Mutating a minibinder against the toxin CcdB

The target is the toxin CcdB from Xanthomonadales.

Target sequence: MVIRRFDVFRNESSHTARRFPFFLVVQSDLLSGLHTCVVVPLGKPSVVKNKLAQTLIPVLEVGAESYVMYTPELGAVPAAVLRKRETNIEAQRNTIVRAMDFLFEGI

Starting binder sequence: DEDEFDFPWVGIDPSFRLRIYLSILKRLFDSASEEDKELARKLRAAIEEWLKNGSSPLSFKEMQRLFREFFFPPN

The predicted pose of the binder on its target:
């Protein structure tokens, strides 16, 4: 299986999947095929208290459901844990890229 | 370990994660409620101590949990 940017994979960890059911692939396709992959967890729908934070932690559509992109938890996982691809959300790339830009502007 | 934040990260550096948290807390401070400003002050101080000295009154897991509370109502 080839892992592509904006792919959404199921989080198969029994402990974290209840709160964070998916990983969103945010790395460039230039990095496909490596042993690790840069992802952001997607969390269950929740109300973000701070309206300015809604750019950083946006709501994304995955299938018929909404999820929160938990951008501050960006990290790398072994590619081997990315097994069950749910969908690809490239159509929402502008929202995802704005969240990533917001994150890196402050570091 | 808190199971909500036990992601299978590879090579996660606590300093990298805490820099992200600190930057976000500083950038969103003025727009936060007074209750959330108090949470932010406590959390920023703990993170700054860790980044400066390698230890703080809060564990890494506690800092992650409080960071989430800054964005979401407590249950």
């Amino acid at each position: 299986m080839v892992i592509r940017r904006f792919d959404v994979f199921r989080n198969e960890s029994s402990h974290t999947a209840r709160r964070f059911p998916f990983f969103l692939v945010v790395q460039s396709d230039l990095l496909s095929g490596l042993h690790t992959c840069v992802v952001v967890p997607l969390g269950k729908p929740s109300v973000v208290k701070n309206k300015l934070a809604q750019t950083l932690i946006p709501v994304l559509e995955v299938g018929a459901e909404s999820y929160v992109m938990y951008t501050p938890e960006l990290g790398a996982v072994p590619a081997a844990v990315l097994r069950k691809r749910e969908t690809n959300i490239e159509a929402q790339r502008n929202t995802i890229v704005r969240a990533m830009d917001f994150l890196f502007e402050g570091i | 370990d808190e199971d909500e934040f036990d992601f299978p990260w590879v090579g996660i550096d606590p300093s990298f994660r805490l820099r992200i948290y600190l930057s976000i807390l500083k950038r969103l401070f003025d727009s936060a409620s007074e209750e959330d400003k108090e949470l932010a002050r406590k959390l920023r101080a703990a993170i700054e101590e860790w980044l400066k000295n390698g230890s703080s009154p809060l564990s890494f897991k506690e800092m992650q949990r409080l960071f989430r509370e800054f964005f979401f109502p407590p249950n």

All structures and outcomes here are computed by a model, and none has been checked by experiment.

The first mutant carries D3G and F7M, and its predicted affinity is essentially unchanged. In the binder's N-terminal loop, Asp3 only grazes target His15 and Thr16, so glycine gives up little. Met7, like Phe7, rests against target Thr16, Phe20, Phe23 and Pro41, suggesting that this mostly hydrophobic patch does not require an aromatic ring. The starting design remains the parent.

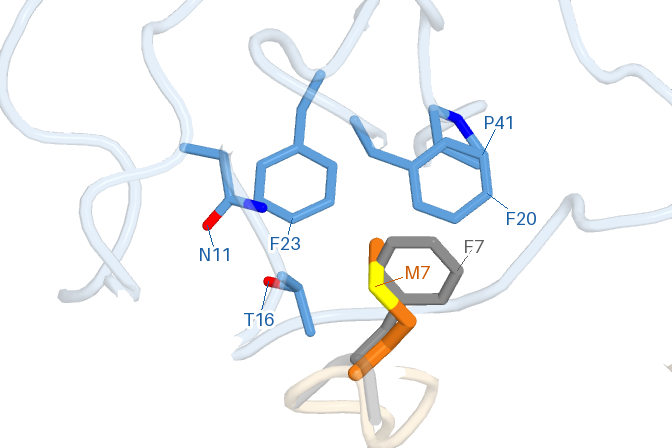
F7M, with the old side chain in gray, the new one in orange, and target residues including Thr16, Phe20, Phe23 and Pro41 in blue. These views use one predicted model apiece and draw its polar contacts as dashes; the text follows the consensus of the predictions, so the two can differ.

F7I with F71L gives a better predicted binder, which becomes the parent. Ile7 keeps the same partners as Phe7. In the binder's third helix, Leu71 retains the backbone hydrogen bond to target Lys49 and the packing on Ile57, but leaves Ala53. Elsewhere, binder Leu28 gains a backbone hydrogen bond to target Asn50. Smaller hydrophobic side chains may let the binder settle more comfortably, though neither mutation can be credited alone.

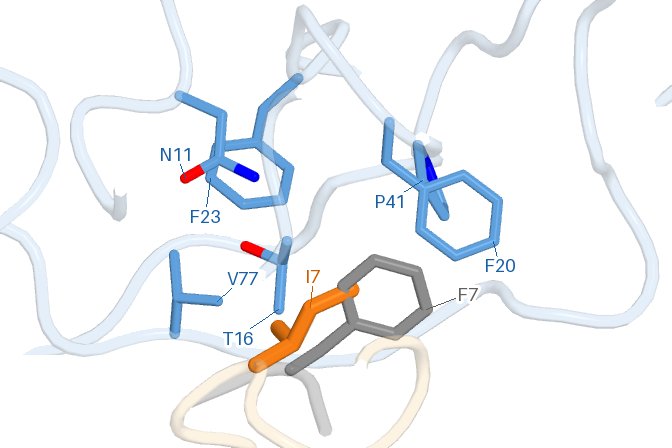
F7I beside target Thr16, Phe20, Phe23, Pro41 and Val77.

With E4D and L71Q, the modelled interface deteriorates, and the parent is kept. The shorter Asp4 preserves a salt bridge to target Arg19 but no longer packs against Arg19 or Phe20. Gln71 brings a polar amide up to target Ile57, and the backbone hydrogen bonds from binder positions 69 and 71 to target Lys49 disappear. Either set of losses could be responsible.

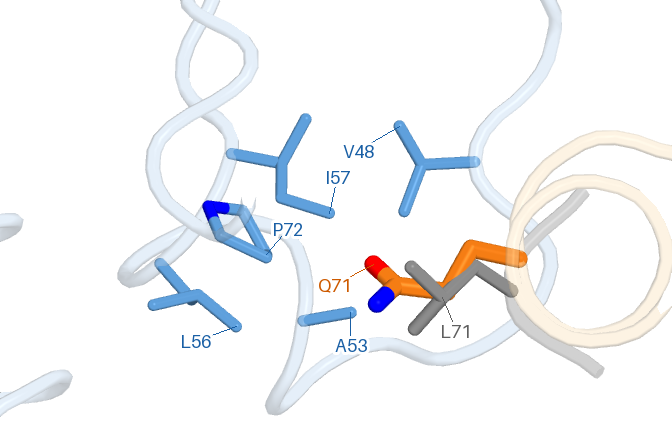
L71Q among target Val48, Ala53, Leu56, Ile57 and Pro72.

V10F is predicted to stabilize the complex and is carried forward. This loop residue keeps its backbone hydrogen bond to target Ala76 and its packing on Thr36 and Ala76, yet loses Val77 and Pro78, so its own contacts do not explain the gain. The benefit may be indirect: binder Glu4 adds a salt bridge to target Arg18, and binder Phe5 now lies against Arg19.

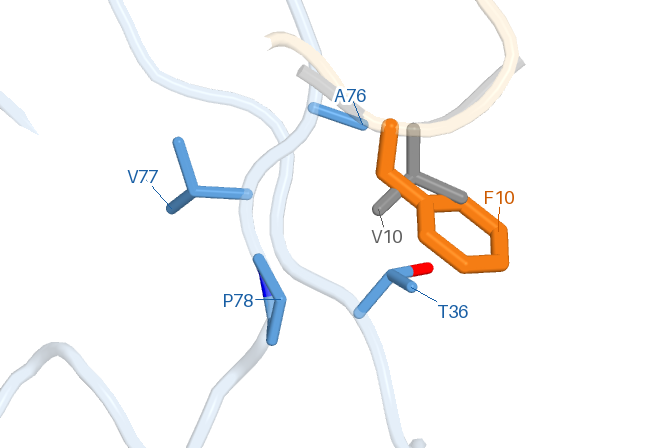
V10F next to target Thr36, Ala76, Val77 and Pro78.

P14D and R68M leave the binder about as likely to bind, by the model. Position 14, in the first helix, has no lasting target contact with either side chain. Met68 gains packing on target Tyr70 and Glu73, but binder Glu4 loses its salt bridge to target Arg18, and these changes may cancel. Neither mutation is retained.

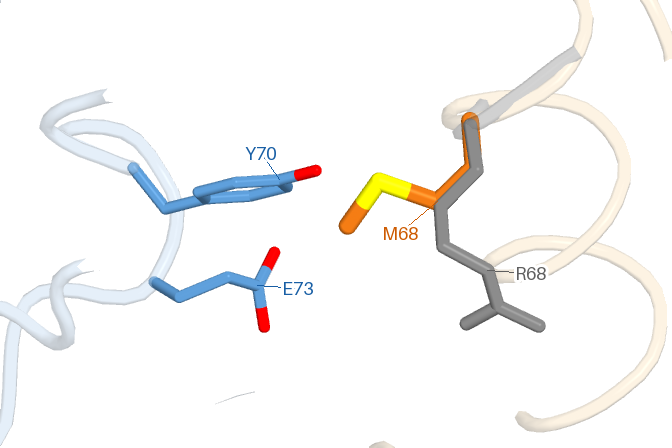
R68M with target Tyr70 and Glu73.

Combining F5H and I24A makes a much poorer predicted binder, and both are dropped. His5 moves from target Arg19 and Phe20 to His15, while neighboring Glu4 loses its salt bridges to the target. In the binder's first helix, Ile24 packs against target Leu56 and Pro72, whereas alanine scarcely reaches Leu56. The mutant thus gives up hydrophobic contact at two separate sites, a likely reason for so large a drop.

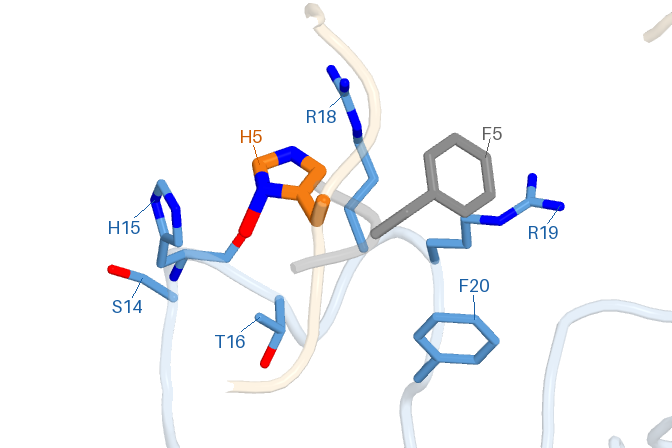
F5H near target His15, Arg18, Arg19 and Phe20.

P73E makes no appreciable difference to predicted affinity. Near the binder's C-terminus, Glu73 keeps proline's contact with target Lys49 and adds packing and a backbone hydrogen bond to Val47. New contacts do not always pay, perhaps here because a more flexible tail costs more to hold in place. The parent keeps proline.

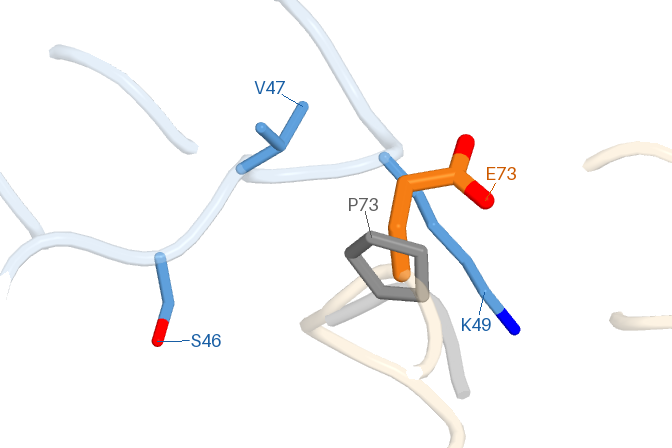
P73E alongside target Ser46, Val47 and Lys49.

Predicted affinity is lower for I7V with R68S, so the parent stands. Valine, one carbon smaller than isoleucine, still meets target Phe20 and Phe23 but loses Thr16 and Pro41. Binder Phe5 also leaves target Phe20. Ser68 gains a hydrogen bond to target Arg19, so an underfilled patch around position 7 is the more plausible cause.

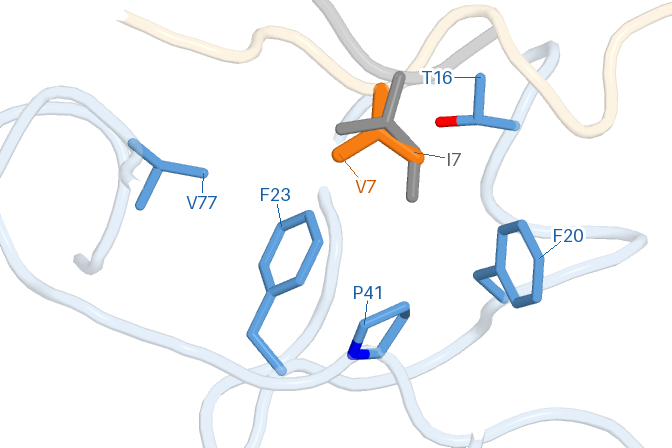
I7V facing target Thr16, Phe20, Phe23, Pro41 and Val77.

The E4V and F70Y mutant is less likely to bind, by the model, and is set aside. Val4 cannot form salt bridges with target Arg18 and Arg19. It sits against target Phe20 and Glu73 instead, and binder Phe5 loses its packing. Position 70 only brushes target Lys49 with either ring, which points to the missing acid as the likelier problem.

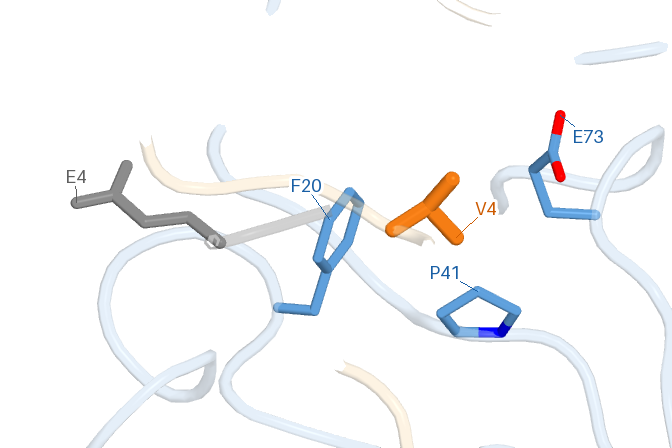
E4V with target Phe20, Pro41 and Glu73, the old binder superimposed on the new pose.

S23Q and S31H, both in the binder's first helix, yield an equivalent predicted binder. Gln23 trades a hydrogen bond to the backbone of target Gly106 for packing on Ile107. His31 stays against target Leu52 but loses the hydrogen bond to Asn50. These serine hydrogen bonds appear replaceable, and the parent is unchanged.

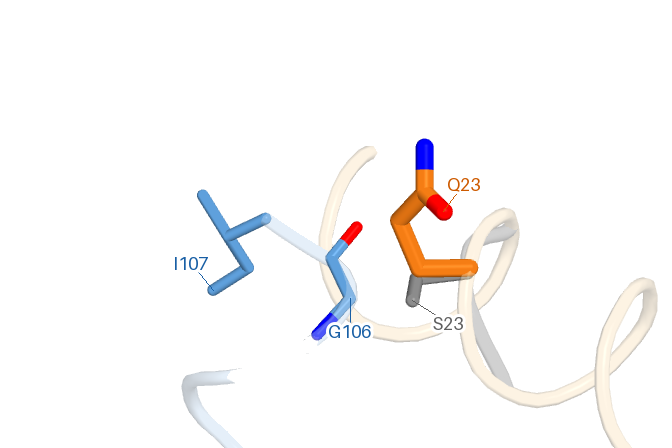
S23Q beside target Gly106 and Ile107.

The modelled interface improves with D3S and Q64R, and this mutant becomes the parent. Ser3 forms a hydrogen bond to target His15, which aspartate only grazed, and binder Glu4 gains packing on target His15 and Arg18. Arg64, in the third helix, has no persistent contact, where glutamine lightly touched target Glu73. The contacts suggest a better anchored N-terminal loop, although a longer-range charge effect from either mutation is possible.

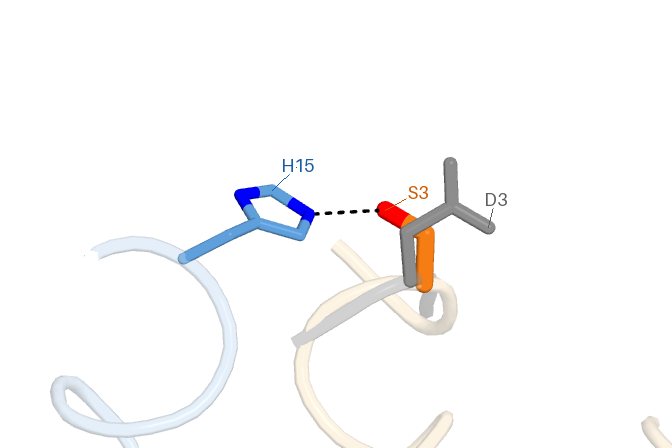
D3S next to target His15.

D6E with E69V is predicted to destabilize the complex and is not kept. Position 6 remains at the fringe of target Thr16, and Val69 preserves the backbone hydrogen bond to target Lys49. The contacts offer no clear explanation. Valine's low helix propensity, or the removal of a negative charge near that lysine, might contribute.

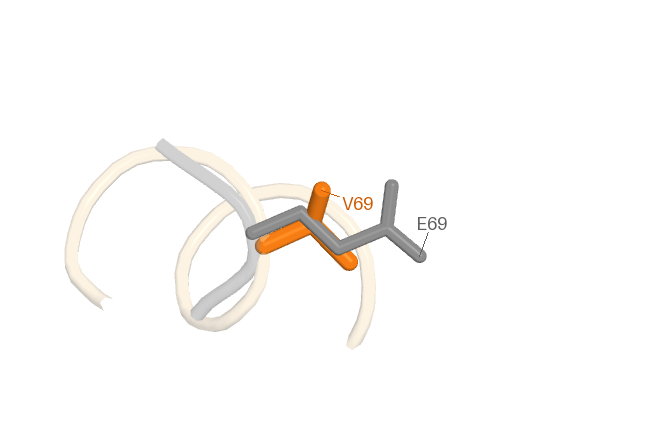
E69V, with no target residue near enough to be shown.

For E4K with I20K, predicted affinity is far lower, and both are discarded. Lys4 presents a positive charge to target Arg18 and Arg19, which should repel it, and it makes no stable contact. Binder Ser3 loses its hydrogen bond to target His15 as well. In the first helix, Lys20 leaves target Pro72 for Leu103, putting a charge on a nonpolar surface. Both mutations are plausible culprits.

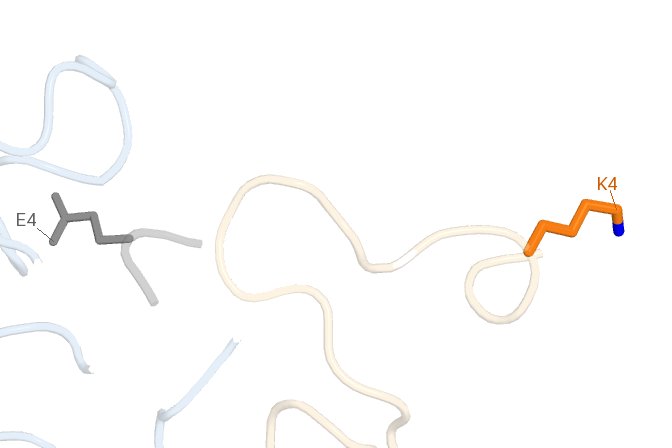
E4K, with the old binder superimposed on the new pose and no target residue near enough to be shown.

The reversion F10V leaves the modelled affinity about level, so the parent keeps Phe10. Valine recovers packing on target Val77 and Pro78, and the backbone hydrogen bond to Ala76 persists. Phenylalanine's earlier advantage therefore seems to depend on the surrounding binder sequence, and is not a firm preference of this site.

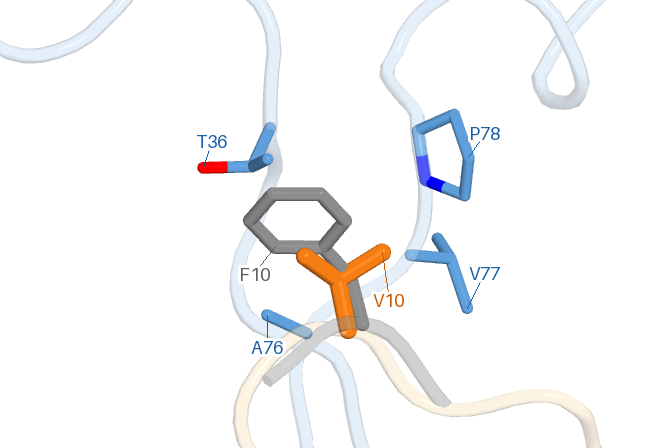
F10V beside target Thr36, Ala76, Val77 and Pro78.

F72E alone makes the binder far less likely to bind, by the model, and is rejected. Phe72, just past the third helix, nestles among target Ser46, Val48, Ile57 and Tyr70. Glutamate forms hydrogen bonds to Ser46 and Tyr70 but abandons Val48 and Ile57. These bonds probably cannot repay the lost hydrophobic packing and the cost of partly burying a charge.

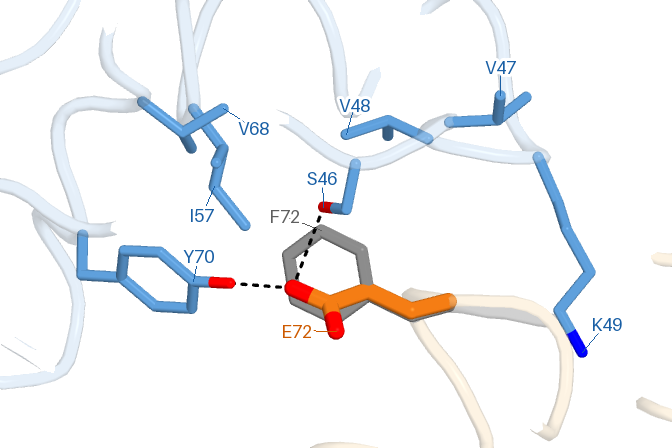
F72E among target Ser46, Val48, Ile57 and Tyr70.

With E4H and F5Y, the modelled interface deteriorates sharply, and the parent stays. His4 loses the salt bridges to target Arg18 and Arg19 and merely skims the surface. Tyr5 remains on target Phe20 and exchanges packing on Arg19 for a hydrogen bond. The tyrosine may share the blame, but the result fits the other mutants that lack Glu4.

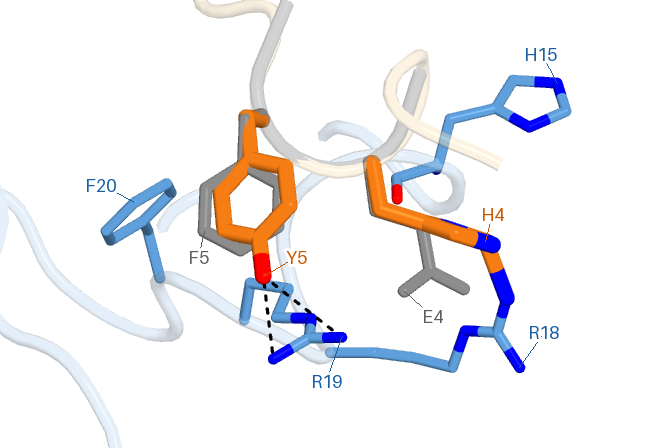
E4H and F5Y with target His15, Arg18, Arg19 and Phe20.

F16L with R27K produces a poorer predicted binder, which is not carried forward. In the first helix, Leu16 gives up only a faint contact with target Leu74. Lys27 forms hydrogen bonds to the backbone of target Phe102, Leu103 and Glu105, but lacks arginine's packing on Phe102 and Glu105. Binder Trp9 also slips off target Val39 and Pro41. The lost packing may outweigh the added hydrogen bonds.

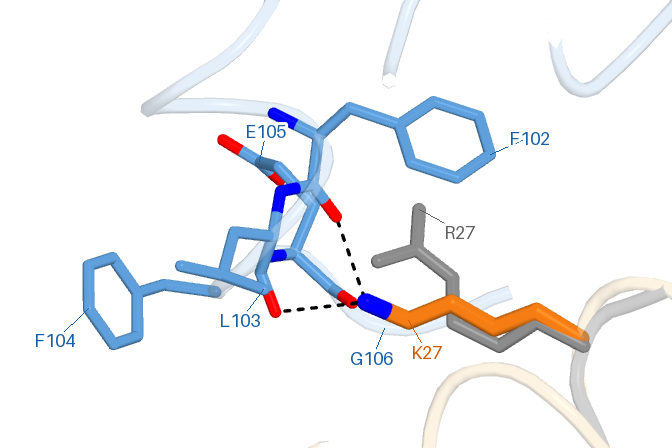
R27K near target Phe102, Leu103, Glu105 and Gly106.

I7L and F10L together lower the predicted affinity, and neither is adopted. Leu7 keeps target Phe20, Phe23 and Pro41 but loses Thr16, as valine did. Leu10 retains the backbone hydrogen bond to target Ala76 and adds packing on Val77 and Pro78. Binder Glu4, meanwhile, no longer packs on target His15 and Arg18. Leucine's different branching at position 7 may unsettle the loop, though the two mutations are not separated.

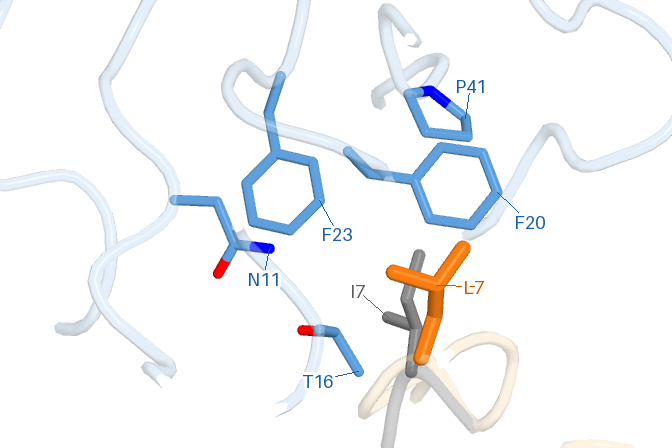
I7L against target Thr16, Phe20, Phe23 and Pro41.

The best design overall is the parent established by D3S and Q64R, which also inherits F7I, V10F and F71L. It is a far better predicted binder than the starting design, and its modelled interface is a confident one.

Final binder sequence: DESEFDIPWFGIDPSFRLRIYLSILKRLFDSASEEDKELARKLRAAIEEWLKNGSSPLSFKEMRRLFREFLFPPN

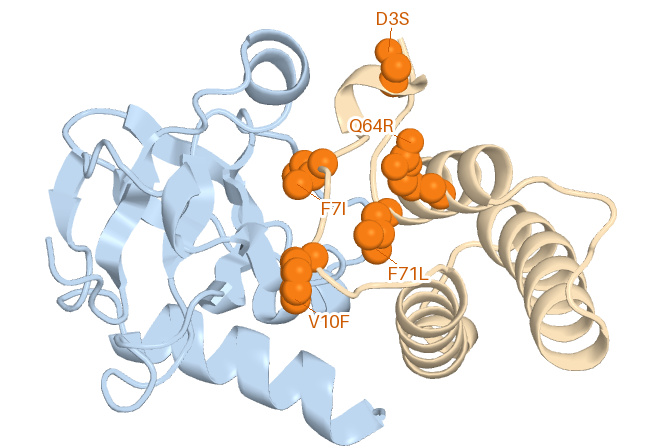
The whole final complex, with the target in pale blue, the binder in pale orange, and side chains that differ from the start as orange spheres.

In the binder's N-terminal loop, the predictions favor glutamate at position 4, facing target Arg18 and Arg19. Every mutant that shortens, neutralizes or reverses this side chain fares worse, though each carries a second mutation. They also favor Phe5 on target Phe20, and a hydrophobic residue at position 7, such as isoleucine, that spans target Thr16, Phe20, Phe23 and Pro41. Ser3 accompanies a gain, while position 10 accepts phenylalanine or valine with its backbone bonded to target Ala76.

Along the first helix, the model appears to prefer Ile20 and Ile24 against target Pro72 and Leu56, and Arg27 against Phe102. Binder Trp9, packed on target Val39 and Pro41, and binder Arg17 and Tyr21, bonded to target Glu73, also carry the modelled interface but are untested. Toward the C-terminus, the predictions favor leucine at position 71, with its backbone bonded to target Lys49, and most clearly a hydrophobic ring at position 72. They disfavor putting charges on the nonpolar patches, shrinking side chains until those patches are underfilled, and trading hydrophobic packing for extra hydrogen bonds.